The target is glutathione peroxidase from Xanthomonadaceae.

Target sequence: MSDTPPDRLAVNPQSPFHDADVLARGVGVRFNGIERDDVEEYSVSEGWIRVQAGKARDRRGNPMTLKLKGTVEPYFLAAK

Starting antibody Fv, numbered sequentially along each chain: VH: QVQLQQSGSEMARPGASVKLPCKASGDTITSSATHWVKQRHGHGPEWIGNIYPGDGDTNYAEKFKNKVTLTVDRSSRTVYMHLSRLTSEDSAVYYCTRKHGLSGLAYWGQGTSLTVSS VL: DILMTQTPLSLPVSLGDQASISCRSSQNLVDSEGLTYLEWYLQRPGQSPKLLIYKATVRASGVPDRFSGSGSGTDFTLKISRVEAEDLGIYYCFQSFQTPYTFGGGTKLEIK

Folding the sequences together gives this model.
Amino acid sequence: MSDTPPDRLAVNPQSPFHDADVLARGVGVRFNGIERDDVEEYSVSEGWIRVQAGKARDRRGNPMTLKLKGTVEPYFLAAK
Amino acid sequence: QVQLQQSGSEMARPGASVKLPCKASGDTITSSATHWVKQRHGHGPEWIGNIYPGDGDTNYAEKFKNKVTLTVDRSSRTVYMHLSRLTSEDSAVYYCTRKHGLSGLAYWGQGTSLTVSS
Amino acid sequence: DILMTQTPLSLPVSLGDQASISCRSSQNLVDSEGLTYLEWYLQRPGQSPKLLIYKATVRASGVPDRFSGSGSGTDFTLKISRVEAEDLGIYYCFQSFQTPYTFGGGTKLEIK
Repeated sequence: MSDTPPDRLAVNPQSPFHDADVLARGVGVRFNGIERDDVEEYSVSEGWIRVQAGKARDRRGNPMTLKLKGTVEPYFLAAK
Repeated sequence: QVQLQQSGSEMARPGASVKLPCKASGDTITSSATHWVKQRHGHGPEWIGNIYPGDGDTNYAEKFKNKVTLTVDRSSRTVYMHLSRLTSEDSAVYYCTRKHGLSGLAYWGQGTSLTVSS
Repeated sequence: DILMTQTPLSLPVSLGDQASISCRSSQNLVDSEGLTYLEWYLQRPGQSPKLLIYKATVRASGVPDRFSGSGSGTDFTLKISRVEAEDLGIYYCFQSFQTPYTFGGGTKLEIK
């Protein structure tokens, strides 16, 4: 049907924007024209991506994410 | 689309040092880490550490802190793993790997087989 | 360090069988947002590991739907609904919740 991924997508299974079938097709993201390989959630219409924040941890020691504002272009990965 | 290019084989003498490259192909400006994994013949993989190529931040497993140093050369898009004071225990296949898109560690180099022998 | 314990060590099967592999972590792998930092890899002889499942339940791109992951917290399972010859090899679970990241000891899926 659609050749583009949905407007919003999350890897978190508890998110209402999680879609295992879409994720299984392989989804890449260009952010501000540059491919990103660290995206855990995005919104095209709201213009942001959520990425893992490197070494950063919250007060409980858990991994943290950062939300970055910009132009989001998701695409399905080409078969290779 | 991204491939991680590693050398196929490296040989070294005990006591020496070696520098193992991992070069990413394609366009890359990325904040995602490159991870390194050691696998001795007949054994399971073992995480060594990682490096974030954007700012050079590193994490190491404690057992590798005095053995391994990870560096990045952004201009050549190459991450290096430096191993020092080599012994026969360092003979192994060393993989580099990283995430792609919204997945886990989906890109793996073919591995570098390091042989340390007198 | 988080210890990852896999059972069984060896899992002999016939082609077409269902297979089930267990992984237990010494600590909870779920963060405050509900993300689970557990992955499954297959390593075929002479090859690099291949990502099968991430975030405990999400199939990686190109992985057949006969593979499924389940569990949360500390107990995780990988299931293969109908084993094929290409599925033979050693399966590893892996946690990326806390450094040093750690692999399980492996489960060898092999022909009876």

Every structure and effect described here is a prediction, with no binding measurements behind it.

## Variant 1: CDR-H3

Q: Verdict on VH Leu102→Phe?

A: Strongly beneficial, by prediction. Leucine lies against target Val11, Leu23, Val27 and Val39, a hydrophobic patch. Phenylalanine keeps most of these neighbours and also reaches Leu9, Ala10, Val29, Glu40 and Tyr42. The larger ring probably fills the site better, outweighing the loss of some polar links to target Asp37 and Asp38. This variant becomes the template, the design that later substitutions build on.

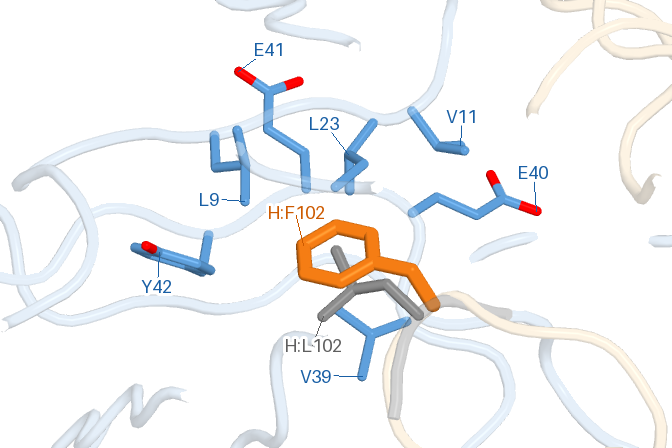
VH Leu102→Phe near target Leu9, Leu23, Val39 and Tyr42, with the old side chain gray, the new one orange and target residues blue. These views use one predicted model apiece and draw its polar contacts as dashes; the text follows the consensus of the predictions, so the two can differ.

## Variant 2: CDR-L1

Q: What's the likely effect of VL Leu35→Tyr?

A: Likely a large loss in binding. Tyrosine retains leucine's contacts with target Val11, Asn12 and Glu40 and adds Thr65. However, VH Gly101 loses its backbone hydrogen bonds to target Asp38 and Val39, and VH Lys99 its salt bridge to Asp38. In this template, the ring may unsettle the grip of CDR-H3. The substitution is not kept.

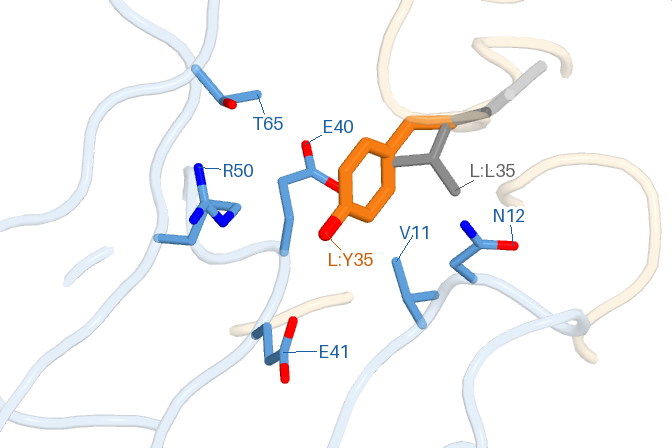
VL Leu35→Tyr near target Val11, Asn12, Glu40 and Thr65.

## Variant 3: CDR-H3 and CDR-L2

Q: Would you keep or drop VH His100→Tyr + VH Gly101→Asn + VL Ser61→Met?

A: Keep it; predicted binding improves. Tyr100 gives up histidine's hydrogen bond to target Tyr75 but rests against Asp37 and Leu77. Glycine could bond only through its backbone, whereas Asn101 brings an amide and bonds to the target backbone at Val27 and from Arg36 to Val39. Met61 trades a hydrogen bond to the backbone of target Arg25 for packing against Ala24, Arg25, Gly26 and Leu77. Any of these could contribute, and all enter the template.

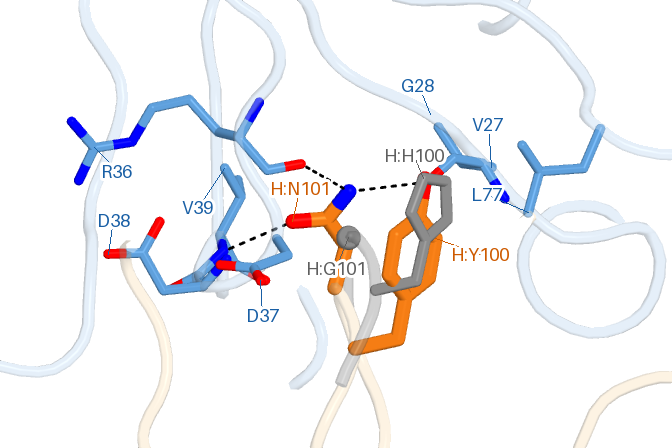
VH His100→Tyr + VH Gly101→Asn near target Val27, Arg36, Asp37, Val39 and Leu77.

## Variant 4: CDR-H3

Q: Verdict on VH Phe102→Leu?

A: Strongly detrimental in the model. Leucine still occupies the hydrophobic patch, but loses phenylalanine's contacts with target Ala10, Val11, Glu40 and Glu41 and its backbone hydrogen bond to Val39. The salt bridge from VH Lys99 to target Glu40 also goes. Hydrophobicity alone seems insufficient here, so Phe102 stays.

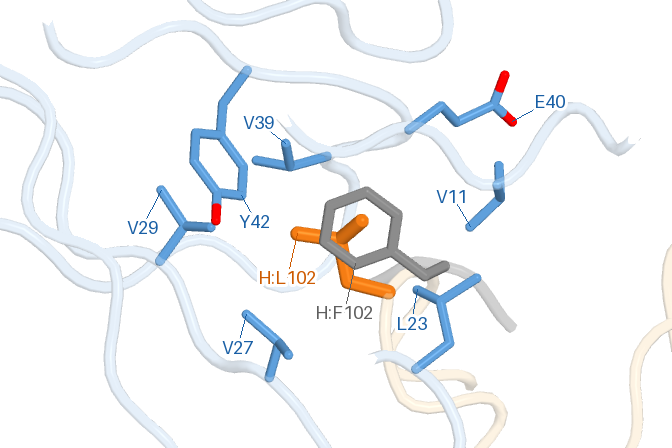
VH Phe102→Leu near target Val11, Leu23, Val39, Glu40 and Tyr42.

## Variant 5: CDR-H1

Q: What's the likely effect of VH Ser31→Arg?

A: Likely no real change. Serine touches target Asp38. Arginine keeps that contact, adds Arg36 and makes a backbone hydrogen bond to Asp37, but its positive charge sits close to that of Arg36. Repulsion may cancel the added contact. The template keeps serine.

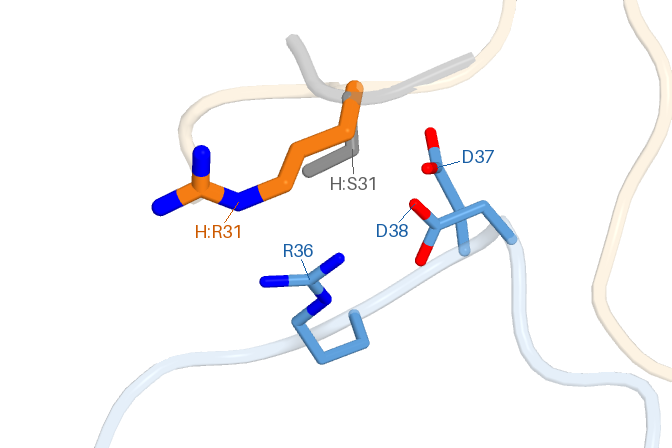
VH Ser31→Arg near target Arg36, Asp37 and Asp38.

## Variant 6: CDR-H3 and CDR-L1

Q: Would you keep or drop VH Ala106→Lys + VL Asp31→Asn + VL Leu35→Tyr?

A: Keep it; binding is expected to improve. Lys106 only grazes target Leu77, where alanine had no stable contact. Asp31 lay against target Asn62, while Asn31 hydrogen-bonds to the backbone of Pro63, as an amide donor can. Tyr35 leaves target Val11, keeps Asn12 and gains Glu40 and Thr65, and nearby VL Glu33 now hydrogen-bonds to Thr65.

Tyr35 was harmful in variant 2, so either its effect depends on its surroundings or its companions outweigh it. All three substitutions join the template.

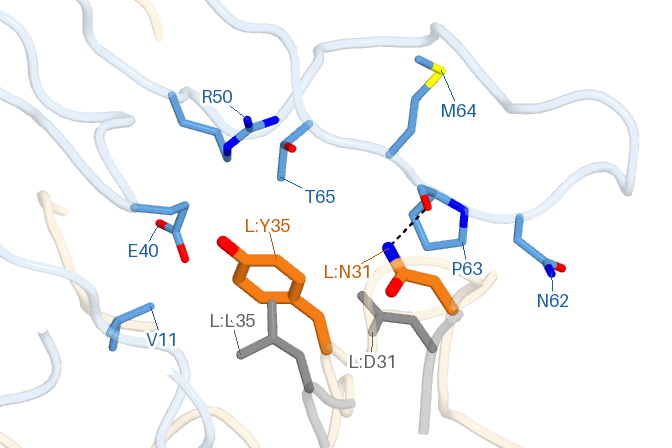
VL Asp31→Asn + VL Leu35→Tyr near target Glu40, Asn62, Pro63 and Thr65.

## Variant 7: CDR-H1 and CDR-H3

Q: Verdict on VH Asp27→Lys + VH Thr30→His + VH Ser103→Leu?

A: Detrimental, as modelled. Lys27 removes a like-charge pairing with target Glu35 but finds no partner, and His30 loses threonine's hydrogen bond to Asp37. Serine at 103 just brushed target Glu40, while leucine meets Val27 and Leu77. VH Tyr100 loses Leu77, suggesting competition for space, and salt bridges to target Glu40 and Lys55 disappear. No single substitution can be blamed, and none is kept.

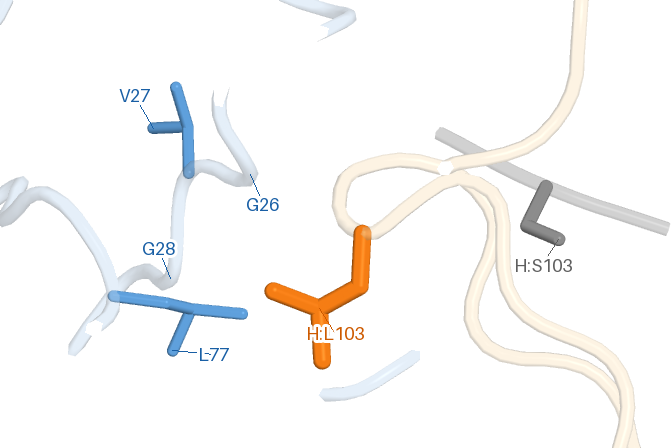
VH Ser103→Leu near target Gly26, Val27 and Leu77, with the old binder laid onto the new pose.

## Variant 8: CDR-H3

Q: What's the likely effect of VH Ser103→Tyr?

A: Likely a loss in binding. Tyrosine engages far more than serine did, lying against target Leu23 and Gly26 and hydrogen-bonding to the backbone of Leu23 and Val27. Yet VH Thr58 and Asn59 in CDR-H2 lose their hold on target Lys55. Bulk at 103 may shift the binder's seating at a cost greater than the local gain. Ser103 remains.

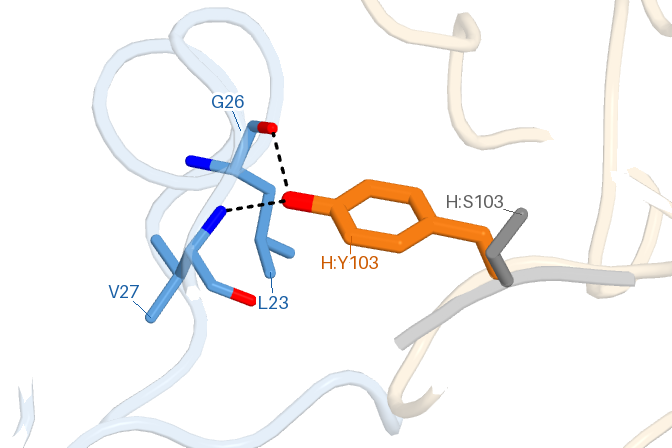
VH Ser103→Tyr near target Leu23, Gly26 and Val27.

## Variant 9: CDR-L1

Q: Would you keep or drop VL Gly34→Glu?

A: Either way; predicted binding hardly shifts. Glycine and glutamate both only skim target Asn12 and Gln14, and the new charge finds no partner. The position appears peripheral, and the template is unchanged.

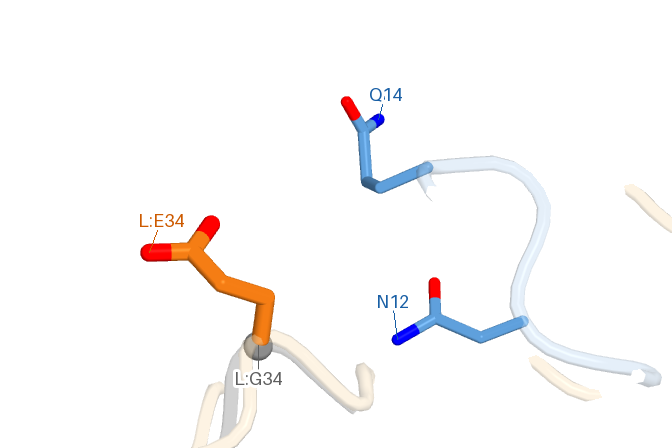
VL Gly34→Glu near target Asn12 and Gln14.

## Variant 10: CDR-H1

Q: Verdict on VH Asp27→Gly?

A: Predicted to be neutral. Aspartate sits near the equally negative target Glu35, and glycine removes that pairing without making a contact of its own. The repulsion is probably weak, perhaps screened by water. Asp27 stays.

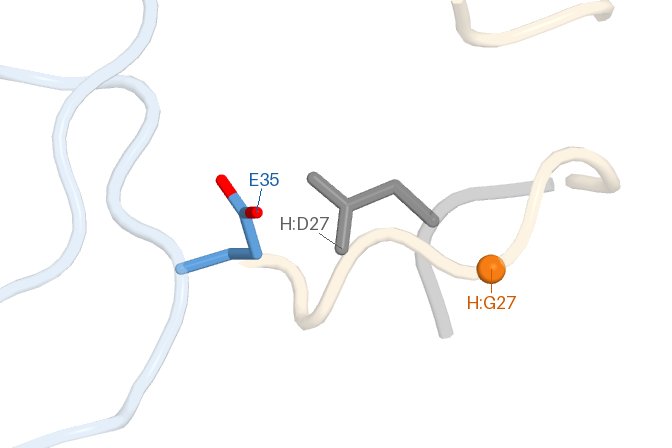
VH Asp27→Gly near target Glu35.

## Variant 11: CDR-H1 and CDR-L3

Q: What's the likely effect of VH Thr30→Asn + VH Ser31→Asn + VL Tyr101→Leu?

A: Likely little change. Both VH positions lose their hydrogen bonds to target Asp37, with Asn30 only brushing it and Asn31 resting on Asp38. VH Ser32 gains a bond to the Asp37 backbone, which may compensate. VL Leu101 loses tyrosine's faint contact with target Arg57. None is carried forward.

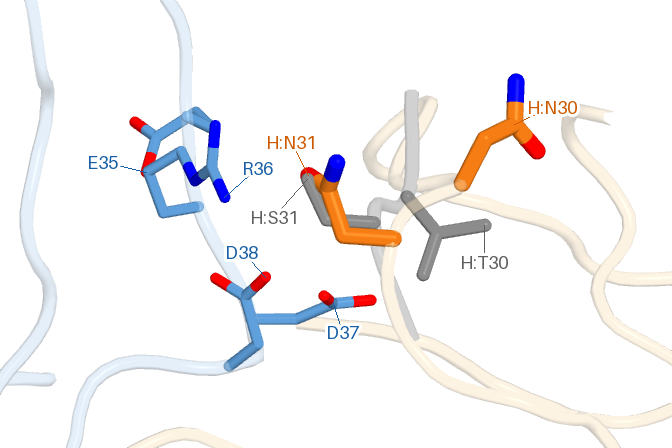
VH Thr30→Asn + VH Ser31→Asn near target Arg36, Asp37 and Asp38.

## Variant 12: CDR-L3

Q: Would you keep or drop VL Tyr101→Ser?

A: Either way; computed binding stays about level. Tyrosine only grazes target Arg57, and serine makes no lasting contact. Together with variant 11, this suggests the ring contributes little. The template retains it.

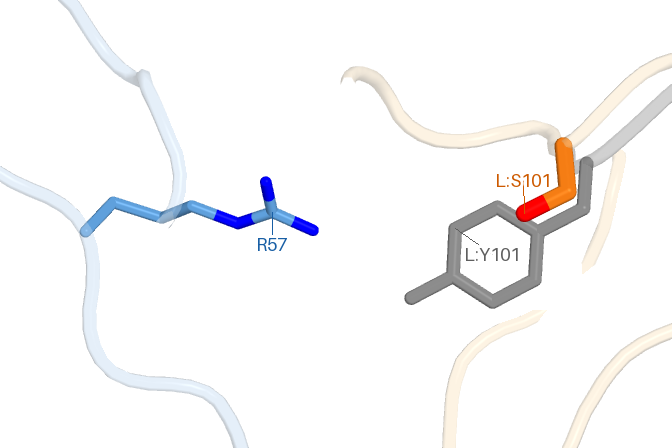
VL Tyr101→Ser near target Arg57.

## Variant 13: CDR-H3 and CDR-L2

Q: Verdict on VH Phe102→Leu + VH Lys106→Gln + VL Val58→Leu?

A: Strongly detrimental, by prediction. Leu102 loses target Leu9, Leu23 and Glu40 and the backbone bond to Val39, while adjacent VH Asn101 loses bonds to Arg36 and Asp37. Gln106 gives up a marginal touch on target Leu77, and VL Leu58 keeps Val11 and His18 but loses Pro13. Leu102 is the likeliest cause, given its large cost alone in variant 4. The template stands.

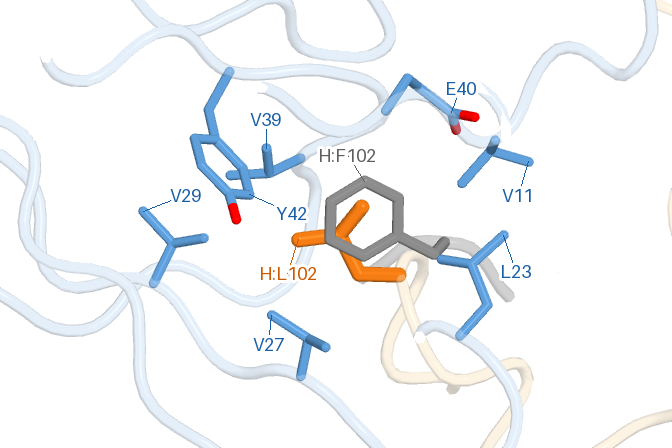
VH Phe102→Leu near target Val11, Leu23, Val27, Val39 and Tyr42.

## Variant 14: CDR-H3 and CDR-L3

Q: What's the likely effect of VH Phe102→Gln + VH Ser103→Arg + VL Phe97→Ile?

A: Likely a large loss in binding. Polar Gln102 leaves the hydrophobic patch and lies by target Asp38, Glu40 and Gln52. Arg103 only skims Val11, Leu23, Gly26 and Val27, which offer no counter-charge. VL Ile97 keeps target Asn62 but loses Pro63. The vacated patch is a plausible cause, though the substitutions are not separated. All are discarded.

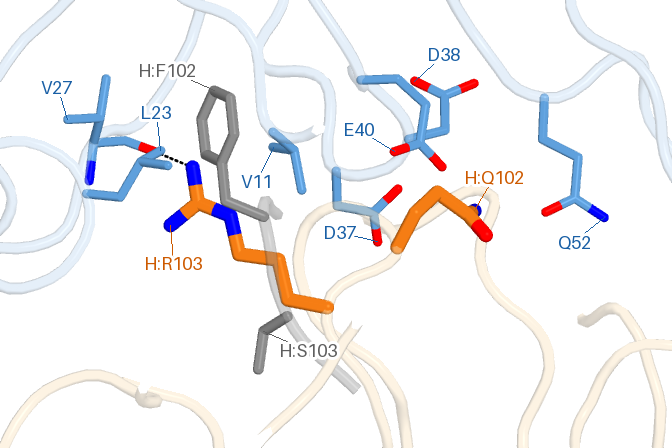
VH Phe102→Gln + VH Ser103→Arg near target Leu23, Val27, Asp38, Glu40 and Gln52, with the old binder laid onto the new pose.

## Variant 15: CDR-H1

Q: Would you keep or drop VH Asp27→Arg?

A: Either way; modelled binding barely moves. Arginine turns the like-charge pairing with target Glu35 into a salt bridge. As with glycine here, no benefit follows, perhaps because exposed charges already interact well with water. The template keeps aspartate.

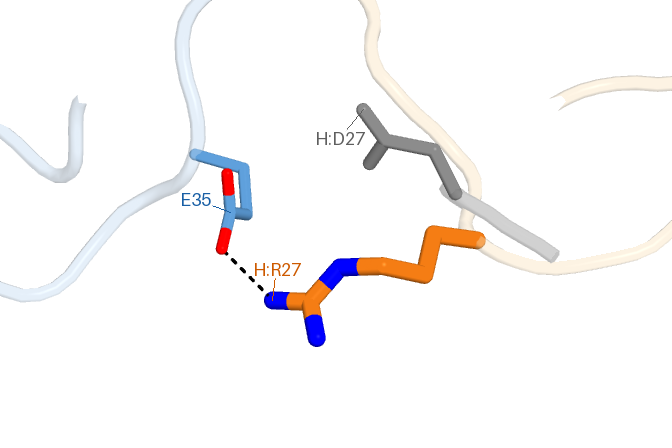
VH Asp27→Arg near target Glu35.

## Variant 16: CDR-L1 and CDR-L3

Q: Verdict on VL Asn31→Phe + VL Glu33→Asn + VL Phe97→Leu?

A: Predicted to be strongly detrimental. Phe31 lies against target Asn62 and Pro63 but cannot replace asparagine's hydrogen bond to the Pro63 backbone. The shorter Asn33 loses glutamate's bonds to target Thr65 and merely brushes Asn12. Leu97 keeps target Pro63 but loses Asn62. Together they probably loosen the hold on this stretch of the target, and none is kept.

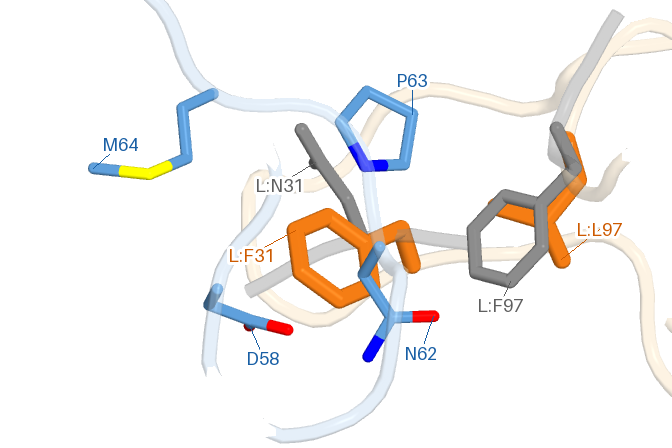
VL Asn31→Phe + VL Phe97→Leu near target Asn62, Pro63 and Met64.

## What this target wants

The best design is variant 6, predicted to bind far better than the start. It carries VH His100→Tyr + Gly101→Asn + Leu102→Phe + Ala106→Lys and VL Asp31→Asn + Leu35→Tyr + Ser61→Met.

Final sequence: VH: QVQLQQSGSEMARPGASVKLPCKASGDTITSSATHWVKQRHGHGPEWIGNIYPGDGDTNYAEKFKNKVTLTVDRSSRTVYMHLSRLTSEDSAVYYCTRKYNFSGLKYWGQGTSLTVSS VL: DILMTQTPLSLPVSLGDQASISCRSSQNLVNSEGYTYLEWYLQRPGQSPKLLIYKATVRAMGVPDRFSGSGSGTDFTLKISRVEAEDLGIYYCFQSFQTPYTFGGGTKLEIK

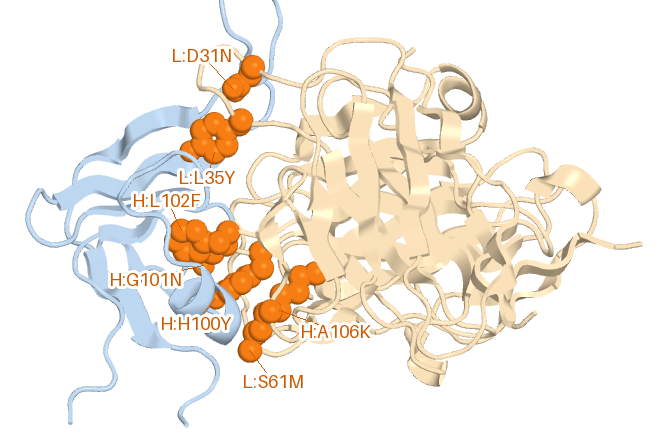
The whole final complex, with the target pale blue, the binder pale orange and side chains that differ from the start as orange spheres.

Above all, the predictions favor a large aromatic side chain at VH 102, filling the patch around target Leu9, Val11, Leu23, Val27, Val39 and Tyr42. Beside it, they favor an amide at VH 101 bonding to the target backbone, tyrosine at VH 100 and methionine at VL 61 against target Leu77, although these were gained only as a group.

Also on the evidence of combined substitutions, they favor hydrogen-bonding residues at VL 31 and 33 facing target Pro63 and Thr65, and phenylalanine at VL 97 against Asn62 and Pro63. The best design also pairs VH Arg98 with target Asp37, and VH Lys99 and VL Lys55 with Glu40, though these positions were never varied.

The predictions argue against a smaller or polar residue at VH 102, bulk at VH 103, and assuming that VL Tyr35 helps on its own. They show little reward for changes at VH 27, VH 31, VL 34 or VL 101, even when a new salt bridge forms.